Designing a minibinder for the flagellar secretion chaperone FliS

How does a small helical protein hold on to a surface that mixes leucines, isoleucines and aromatic rings with charged side chains and exposed backbone? Nonpolar groups gain from burial, while polar groups need partners to replace the water they lose. That is the problem posed by this site on FliS from Pseudomonadota. All structures here are computed, and every outcome is a prediction drawn from a modelled interface rather than a measurement.

The target sequence: MNSSINSAMQAYKEVYTEVAAETADPHKLVSMLFHGVSDRLCTAEQGFENKDLTVRSDSITKAQTILFGLRSTLDFKKGGELSRLLDSLYDYCIRQLTQAHVSNDVAPVVEVKGLIGQISSAWDSIPLTEAK

The starting binder, 85 residues long: SEESDEGLSPEERRERIERIARKIVKAMEDGRDAIEELYELLREGDAGPRARRLLRKIRKFFAMADFDEFDDRLEARIERVEAAQ

Predicted structure:
Amino acid sequence: MNSSINSAMQAYKEVYTEVAAETADPHKLVSMLFHGVSDRLCTAEQGFENKDLTVRSDSITKAQTILFGLRSTLDFKKGGELSRLLDSLYDYCIRQLTQAHVSNDVAPVVEVKGLIGQISSAWDSIPLTEAK
Amino acid sequence: SEESDEGLSPEERRERIERIARKIVKAMEDGRDAIEELYELLREGDAGPRARRLLRKIRKFFAMADFDEFDDRLEARIERVEAAQ
């Protein structure tokens, strides 16, 4: 198994305790990482709404950990422009999540959720197994 | 579309990242479409030049990460279909 895939799975395991050893499929792993980010951001939104700083901080940190894991899946030597675009998006998202916490403002969390949601939806539409 | 957003206003950074997101989504949709078309060609027993062109597009798309095993499986399927003709 590719060492970048193992590093991304390790980041996922730091957030979720159960799933990592059960997948070798890179597409499914990346899908799980995107959904993991979205799940943590939903919890962060609840932390903002409930004024629960512990839930907020923990959820933002977990989302950022997964985003760093996604960056570790990228192959810049072979991946060209797409790898650079994804890295820029992930970096922006990480920075926005810090800003949300520092500024006590949920709006950057909502923005990151939207961005990751778009990417996740497109990623999930890719058929690595033949339909029909 | 530069590597850095240093010096950009918050609104300019948002506009930049939205352009980046759209480019990523377009690339993913293009990869999806190429894969769907290749599946259709192979189901019809067509391993001609268009199938090879689609595989090249798919390899280029998945070069961003380690998808060589998937790409190699598609190539092997093209070879089997080709040999059956």

Every edit is in the binder. Each trial is made on, and compared with, the best design so far, called the parent.

Is predicted binding gained or reduced with Ile24Lys? Greatly reduced. In the binder's first helix, Ile24 sits among target Leu82, Leu85, Leu86, Leu89 and Ile119. With lysine, no reliable complex emerges, probably because this oily patch offers nothing to compensate a buried charge.

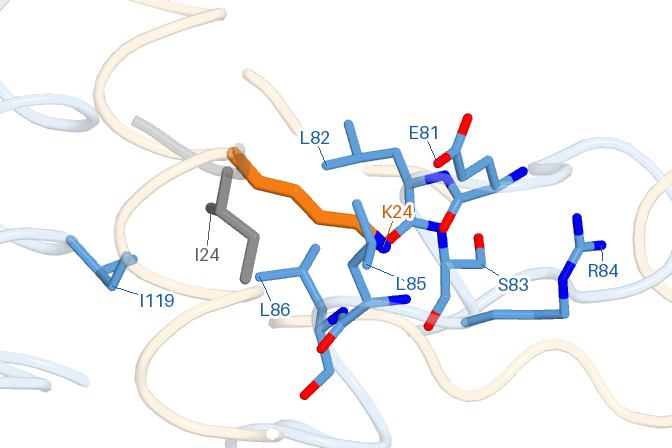
Ile24Lys is overlaid on the parent's pose near target Leu82, Leu85, Leu86 and Ile119, with the old side chain gray, the new one orange and target residues blue. Only one of the repeated predictions is pictured each time, with dashes for its possible hydrogen bonds; the text goes by what most predictions agree on, which may be fewer bonds.

True or false: Tyr39Phe/Phe61Tyr/Phe67Tyr is predicted to outperform the parent. False, it would underperform. Removing the hydroxyl at 39, in the first helix, costs hydrogen bonds to the target backbone at Pro127 and Leu128. In the second helix, Tyr61 gives up target Trp123 and Ile126 and only grazes Leu82, while Tyr67, in a loop, keeps its contacts. The lost hydrogen bonds are a plausible cause, but no edit is isolated.

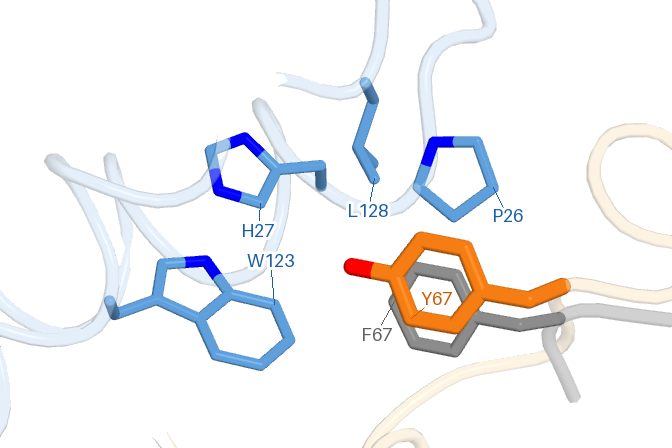
Phe67Tyr is shown with target Pro26, His27, Trp123 and Leu128.

Classify Phe61Arg as affinity-enhancing, affinity-reducing or neutral in the model. Neutral. Phenylalanine rests against target Leu82, Trp123 and Ile126, whereas arginine just brushes Leu82. Binder Phe62 picks up target Ile126 in place of Leu128, which may compensate. The ring at 61 seems dispensable in this parent.

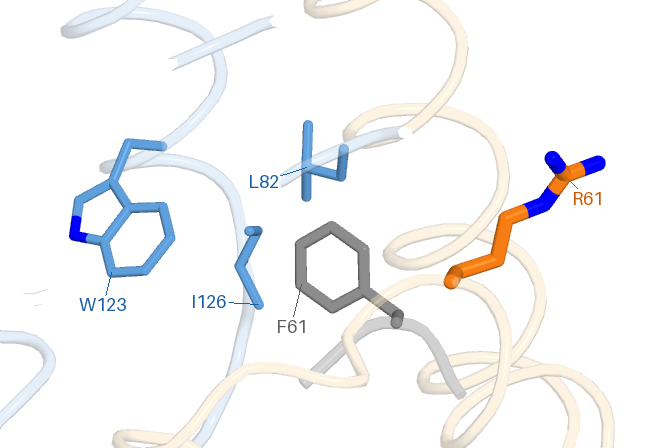
Phe61Arg is shown with target Leu82, Trp123 and Ile126.

Does Ile20Met/Ala21Asn/Met64Trp raise or lower predicted binding? Neither; it is about unchanged. In the first helix, Met20 adds target Ser88 to its Leu85 contact, and Asn21 hydrogen-bonds to target Gln118. In the second, Trp64 adds target Leu74 and Leu86. The contacts do not explain why these additions bring no gain.

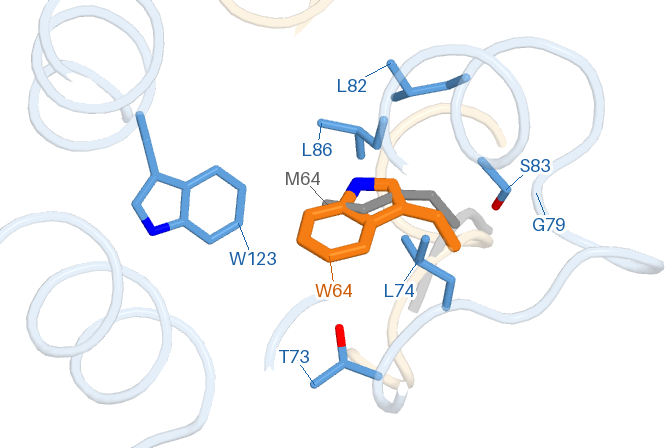
Met64Trp is shown with target Leu74, Leu82, Leu86 and Trp123.

True or false: Ala21Asp/Arg32Asp/Phe62Gln would beat the parent in predicted binding. False, it would fall far short. In the parent, Ala21 lies near target Leu89, Leu115 and Ile119, Arg32 lies along target residues 125 to 127, and Phe62 meets target Leu128. The variant has no dependable pose. A carboxylate at 21, beside nonpolar residues, is one suspect among the three changes.

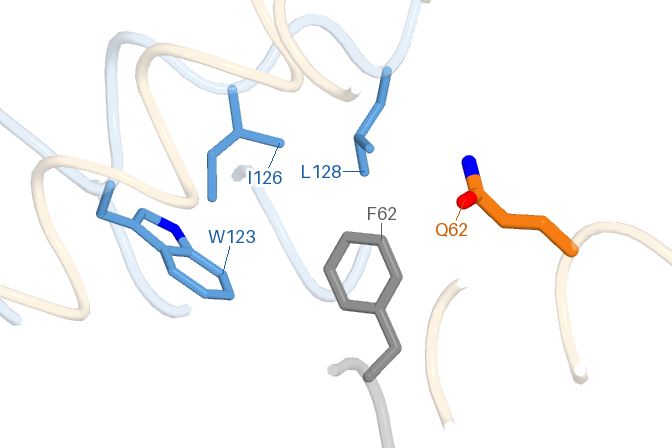
Phe62Gln is overlaid on the parent's pose near target Trp123, Ile126 and Leu128.

Is Ile20Thr/Ile24Lys/Phe61Tyr predicted to enhance affinity, reduce it or be neutral? It reduces it sharply. All three edits put polar groups where nonpolar ones met target Leu82 or Leu85, and no convincing complex forms. Lys24 does this alone, so little can be learned about its companions.

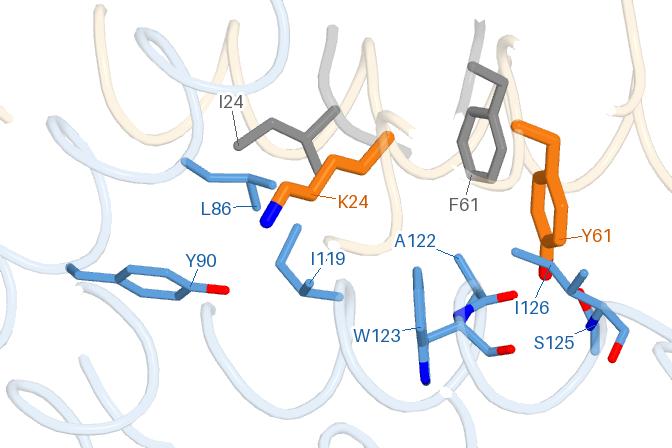
Ile24Lys and Phe61Tyr are overlaid on the parent's pose near target Leu86, Ile119, Trp123 and Ile126.

Is computed binding gained or reduced with Arg13Met? Neither. Early in the first helix, arginine skims target Tyr92, and methionine settles against it. This contact is probably too peripheral to matter, and the starting design remains the parent.

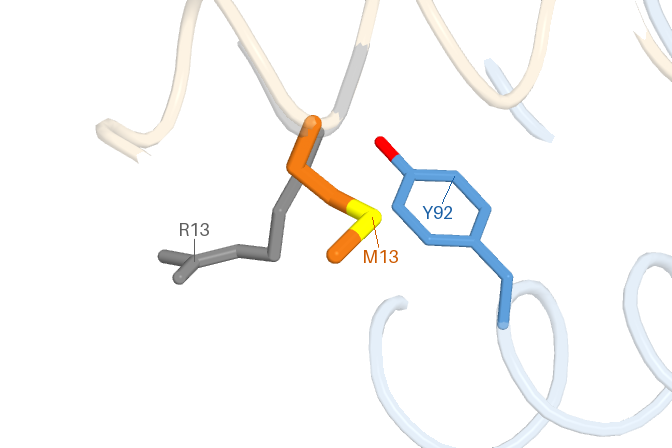
Arg13Met is shown with target Tyr92.

True or false: Met64Phe would outperform the parent in the model. True, it would. Phenylalanine keeps methionine's contacts with target Leu82 and Trp123 and its backbone hydrogen bond to target Asp75, and also reaches Leu86. A rigid nonpolar ring likely fills this hollow better. The gain comes despite binder Arg43 losing its salt bridge to target Glu130, and Met64Phe is carried forward.

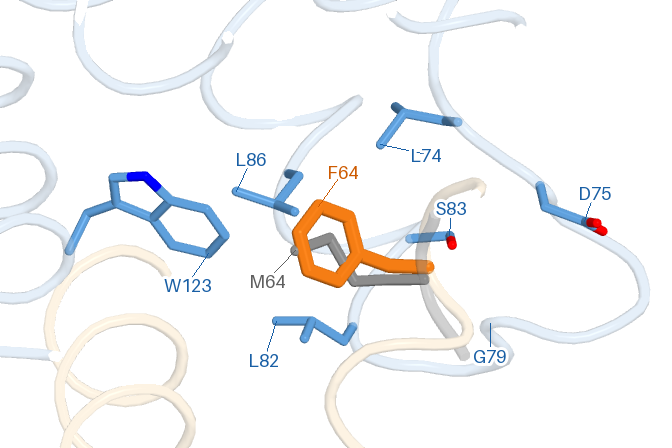
Met64Phe is shown with target Leu74, Asp75, Leu82, Leu86 and Trp123.

Classify the predicted effect of Glu36Lys on affinity. Neutral. Both side chains lean on target Pro127 from the first helix. Proline has no charge to pair with, which may be why the reversal goes unnoticed.

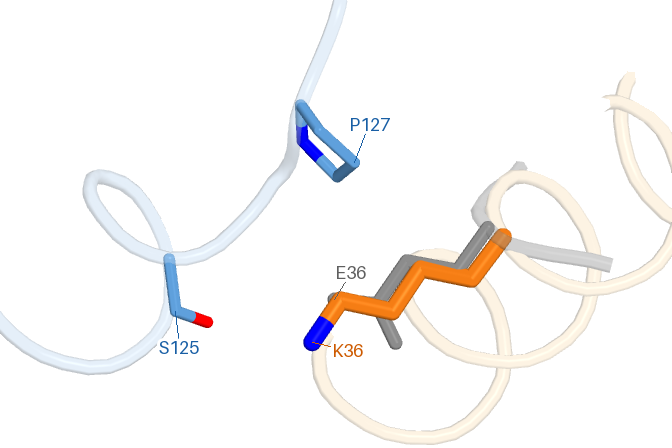
Glu36Lys is shown with target Ser125 and Pro127.

Is predicted binding gained or reduced with Leu54Ala/Ala65Leu/Asp66Gly? Gained. At the end of the second helix, Ala65 touches target Thr73, whereas leucine reaches the nonpolar group of target Pro26, Val30 and Trp123. Position 54 makes no lasting contact either way, and Gly66 drops aspartate's faint ones. Binder Arg43 also regains its salt bridge. Leu65 is the likeliest contributor, though it is not tested alone, and all three edits enter the parent.

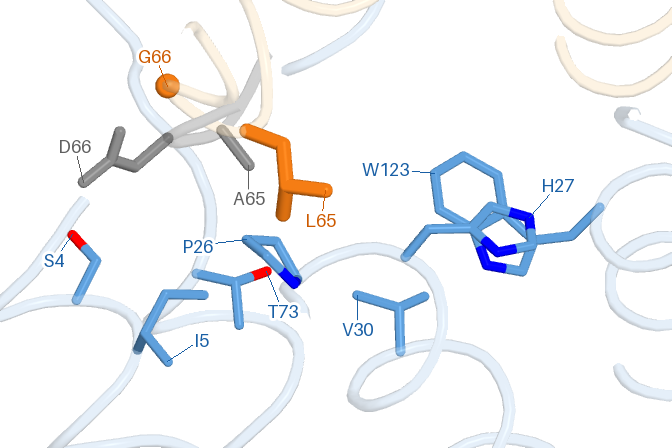
Ala65Leu and Asp66Gly are shown with target Pro26, Val30, Thr73 and Trp123.

True or false: Arg14Thr is expected to bind better than the parent. False, the two would roughly tie. In this parent, first-helix Arg14 only grazes target Tyr92 and Glu111, and threonine still grazes Glu111, so there seems little to lose.

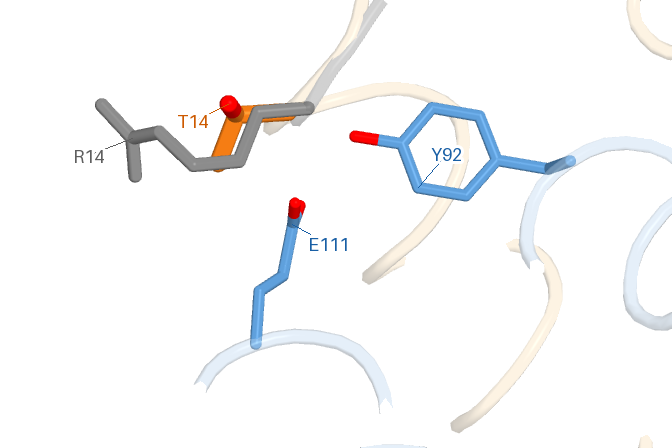
Arg14Thr is shown with target Tyr92 and Glu111.

Is Tyr39Arg affinity-enhancing, affinity-reducing or neutral in the model? Affinity-reducing. Arginine forms a salt bridge with target Glu130 and hydrogen bonds to target Tyr16 and the Thr129 backbone. However, tyrosine's bonds to the target backbone at Pro127 and Leu128 disappear, as does binder Arg43's salt bridge. Tyrosine's ring and hydroxyl appear to suit this target loop better than a flexible cation.

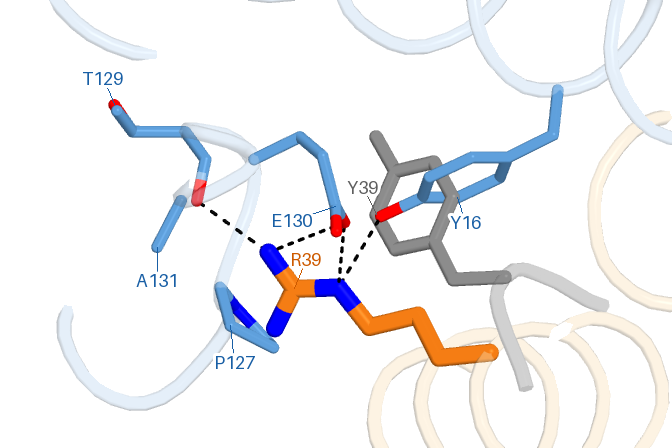
Tyr39Arg is shown with target Tyr16, Pro127, Thr129 and Glu130, the old binder overlaid on the new pose.

Does Glu36Ala/Phe61Lys/Phe64Tyr strengthen or weaken predicted binding? It weakens it. Ala36 and Lys61 make no sustained target contact, and Tyr64 gives up target Leu74 and Trp123 while adding Ser83. Since position 61 tolerates arginine in an earlier parent, a hydroxyl in the nonpolar hollow at 64 is a reasonable but unproven cause.

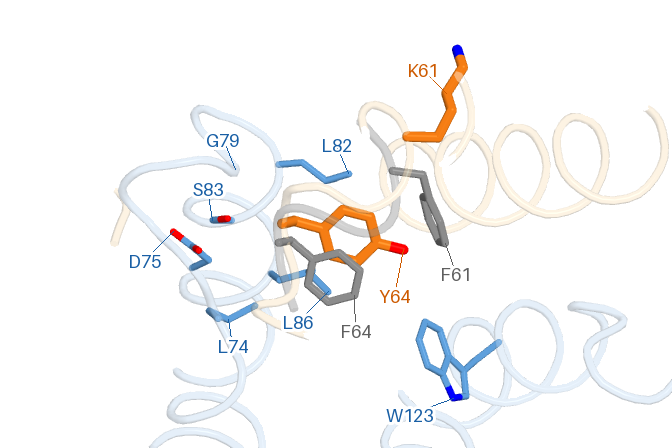
Phe64Tyr and Phe61Lys are shown with target Leu74, Leu82, Ser83, Leu86 and Trp123.

True or false: Phe61Leu/Phe67Glu/Phe70Asp is predicted to surpass the parent. False, it would do worse. Leu61 loses target Trp123, and both new acids lose target Leu128. Asp70, in the third helix, also lands near target Asp25. Lost nonpolar cover and charge repulsion could both contribute.

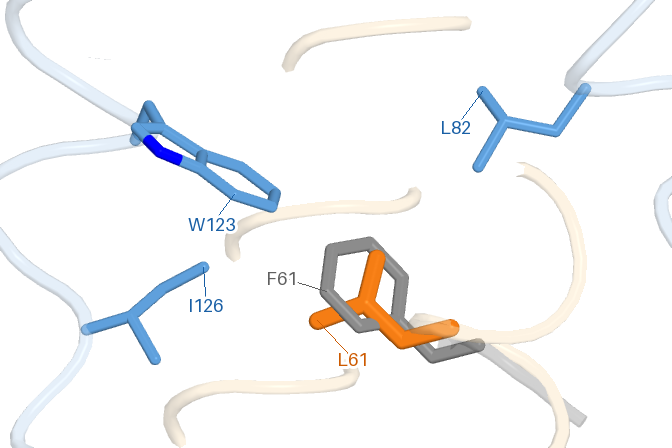
Phe61Leu is shown with target Leu82, Trp123 and Ile126.

Classify Arg13Gln/Arg43Phe/Phe62Leu by its predicted affinity. Affinity-reducing. Gln13 stays marginal and Leu62 sits against target Leu128, but Phe43 cannot replace arginine's salt bridge to target Glu130. Binder Tyr39 also loses part of its hold on the same target loop, which may matter as much.

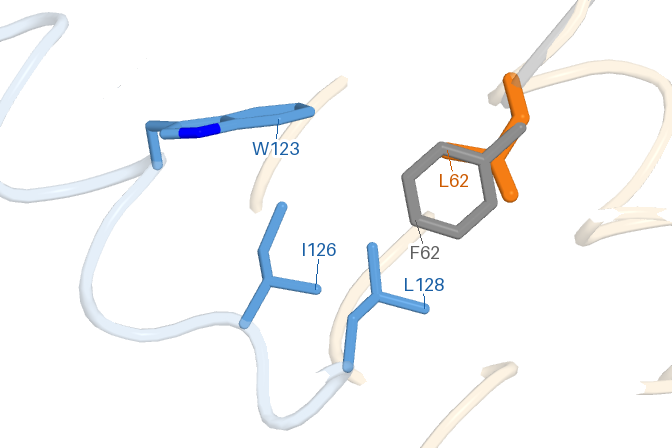
Phe62Leu is shown with target Trp123, Ile126 and Leu128.

Is modelled binding gained or reduced with Val25Arg/Met28Leu/Ala63Tyr? Greatly reduced. In the first helix, Arg25 hydrogen-bonds to target Gln118 but leaves Ala122, and Leu28 lacks methionine's contact with target Ile119. Tyr63 meets target Lys78, as alanine does. Binder Tyr39 and Arg43 lose contacts too. Poorer packing along the target helix may be responsible, though the edits cannot be separated.

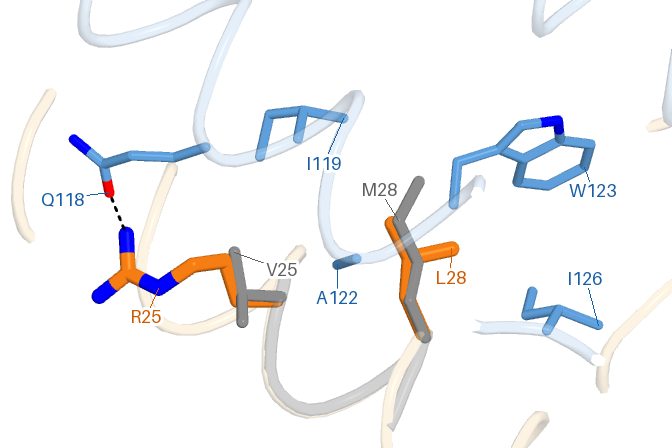
Met28Leu and Val25Arg are shown with target Gln118, Ile119, Ala122 and Trp123.

The best design overall is the starting binder with Leu54Ala/Met64Phe/Ala65Leu/Asp66Gly. It is predicted to bind better than the start, and its interface is modelled with confidence.

The final sequence: SEESDEGLSPEERRERIERIARKIVKAMEDGRDAIEELYELLREGDAGPRARRALRKIRKFFAFLGFDEFDDRLEARIERVEAAQ

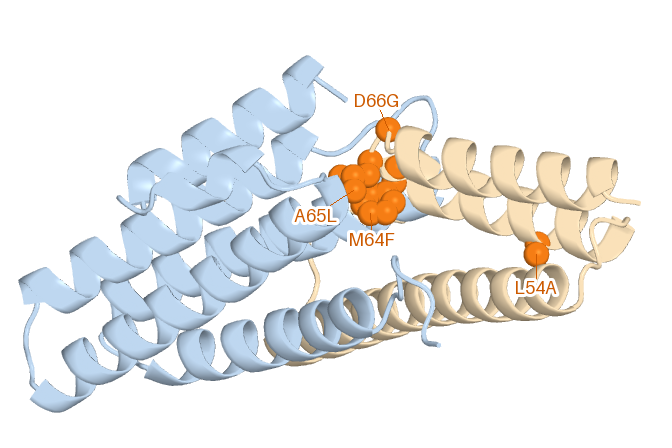
The final complex has the target in pale blue, the binder in pale orange and the side chains that differ from the start as orange spheres.

What does this target want from a binder? The predictions favor a nonpolar core, with binder Ile24 in the target's leucine patch and Phe64 against target Leu74, Leu82, Leu86 and Trp123. They also favor Tyr39 hydrogen-bonded to the target backbone at Pro127 and Leu128. Evidence from combined edits supports nonpolar Val25, Met28, Leu65, Phe67 and Phe70, and Arg43 near target Glu130. Binder positions 13, 14, 36 and 61 each tolerate the single edit tried. The predictions argue against lysine at 24 and arginine at 39 and, less certainly, against a hydroxyl at 64 or acids at 21, 67 and 70.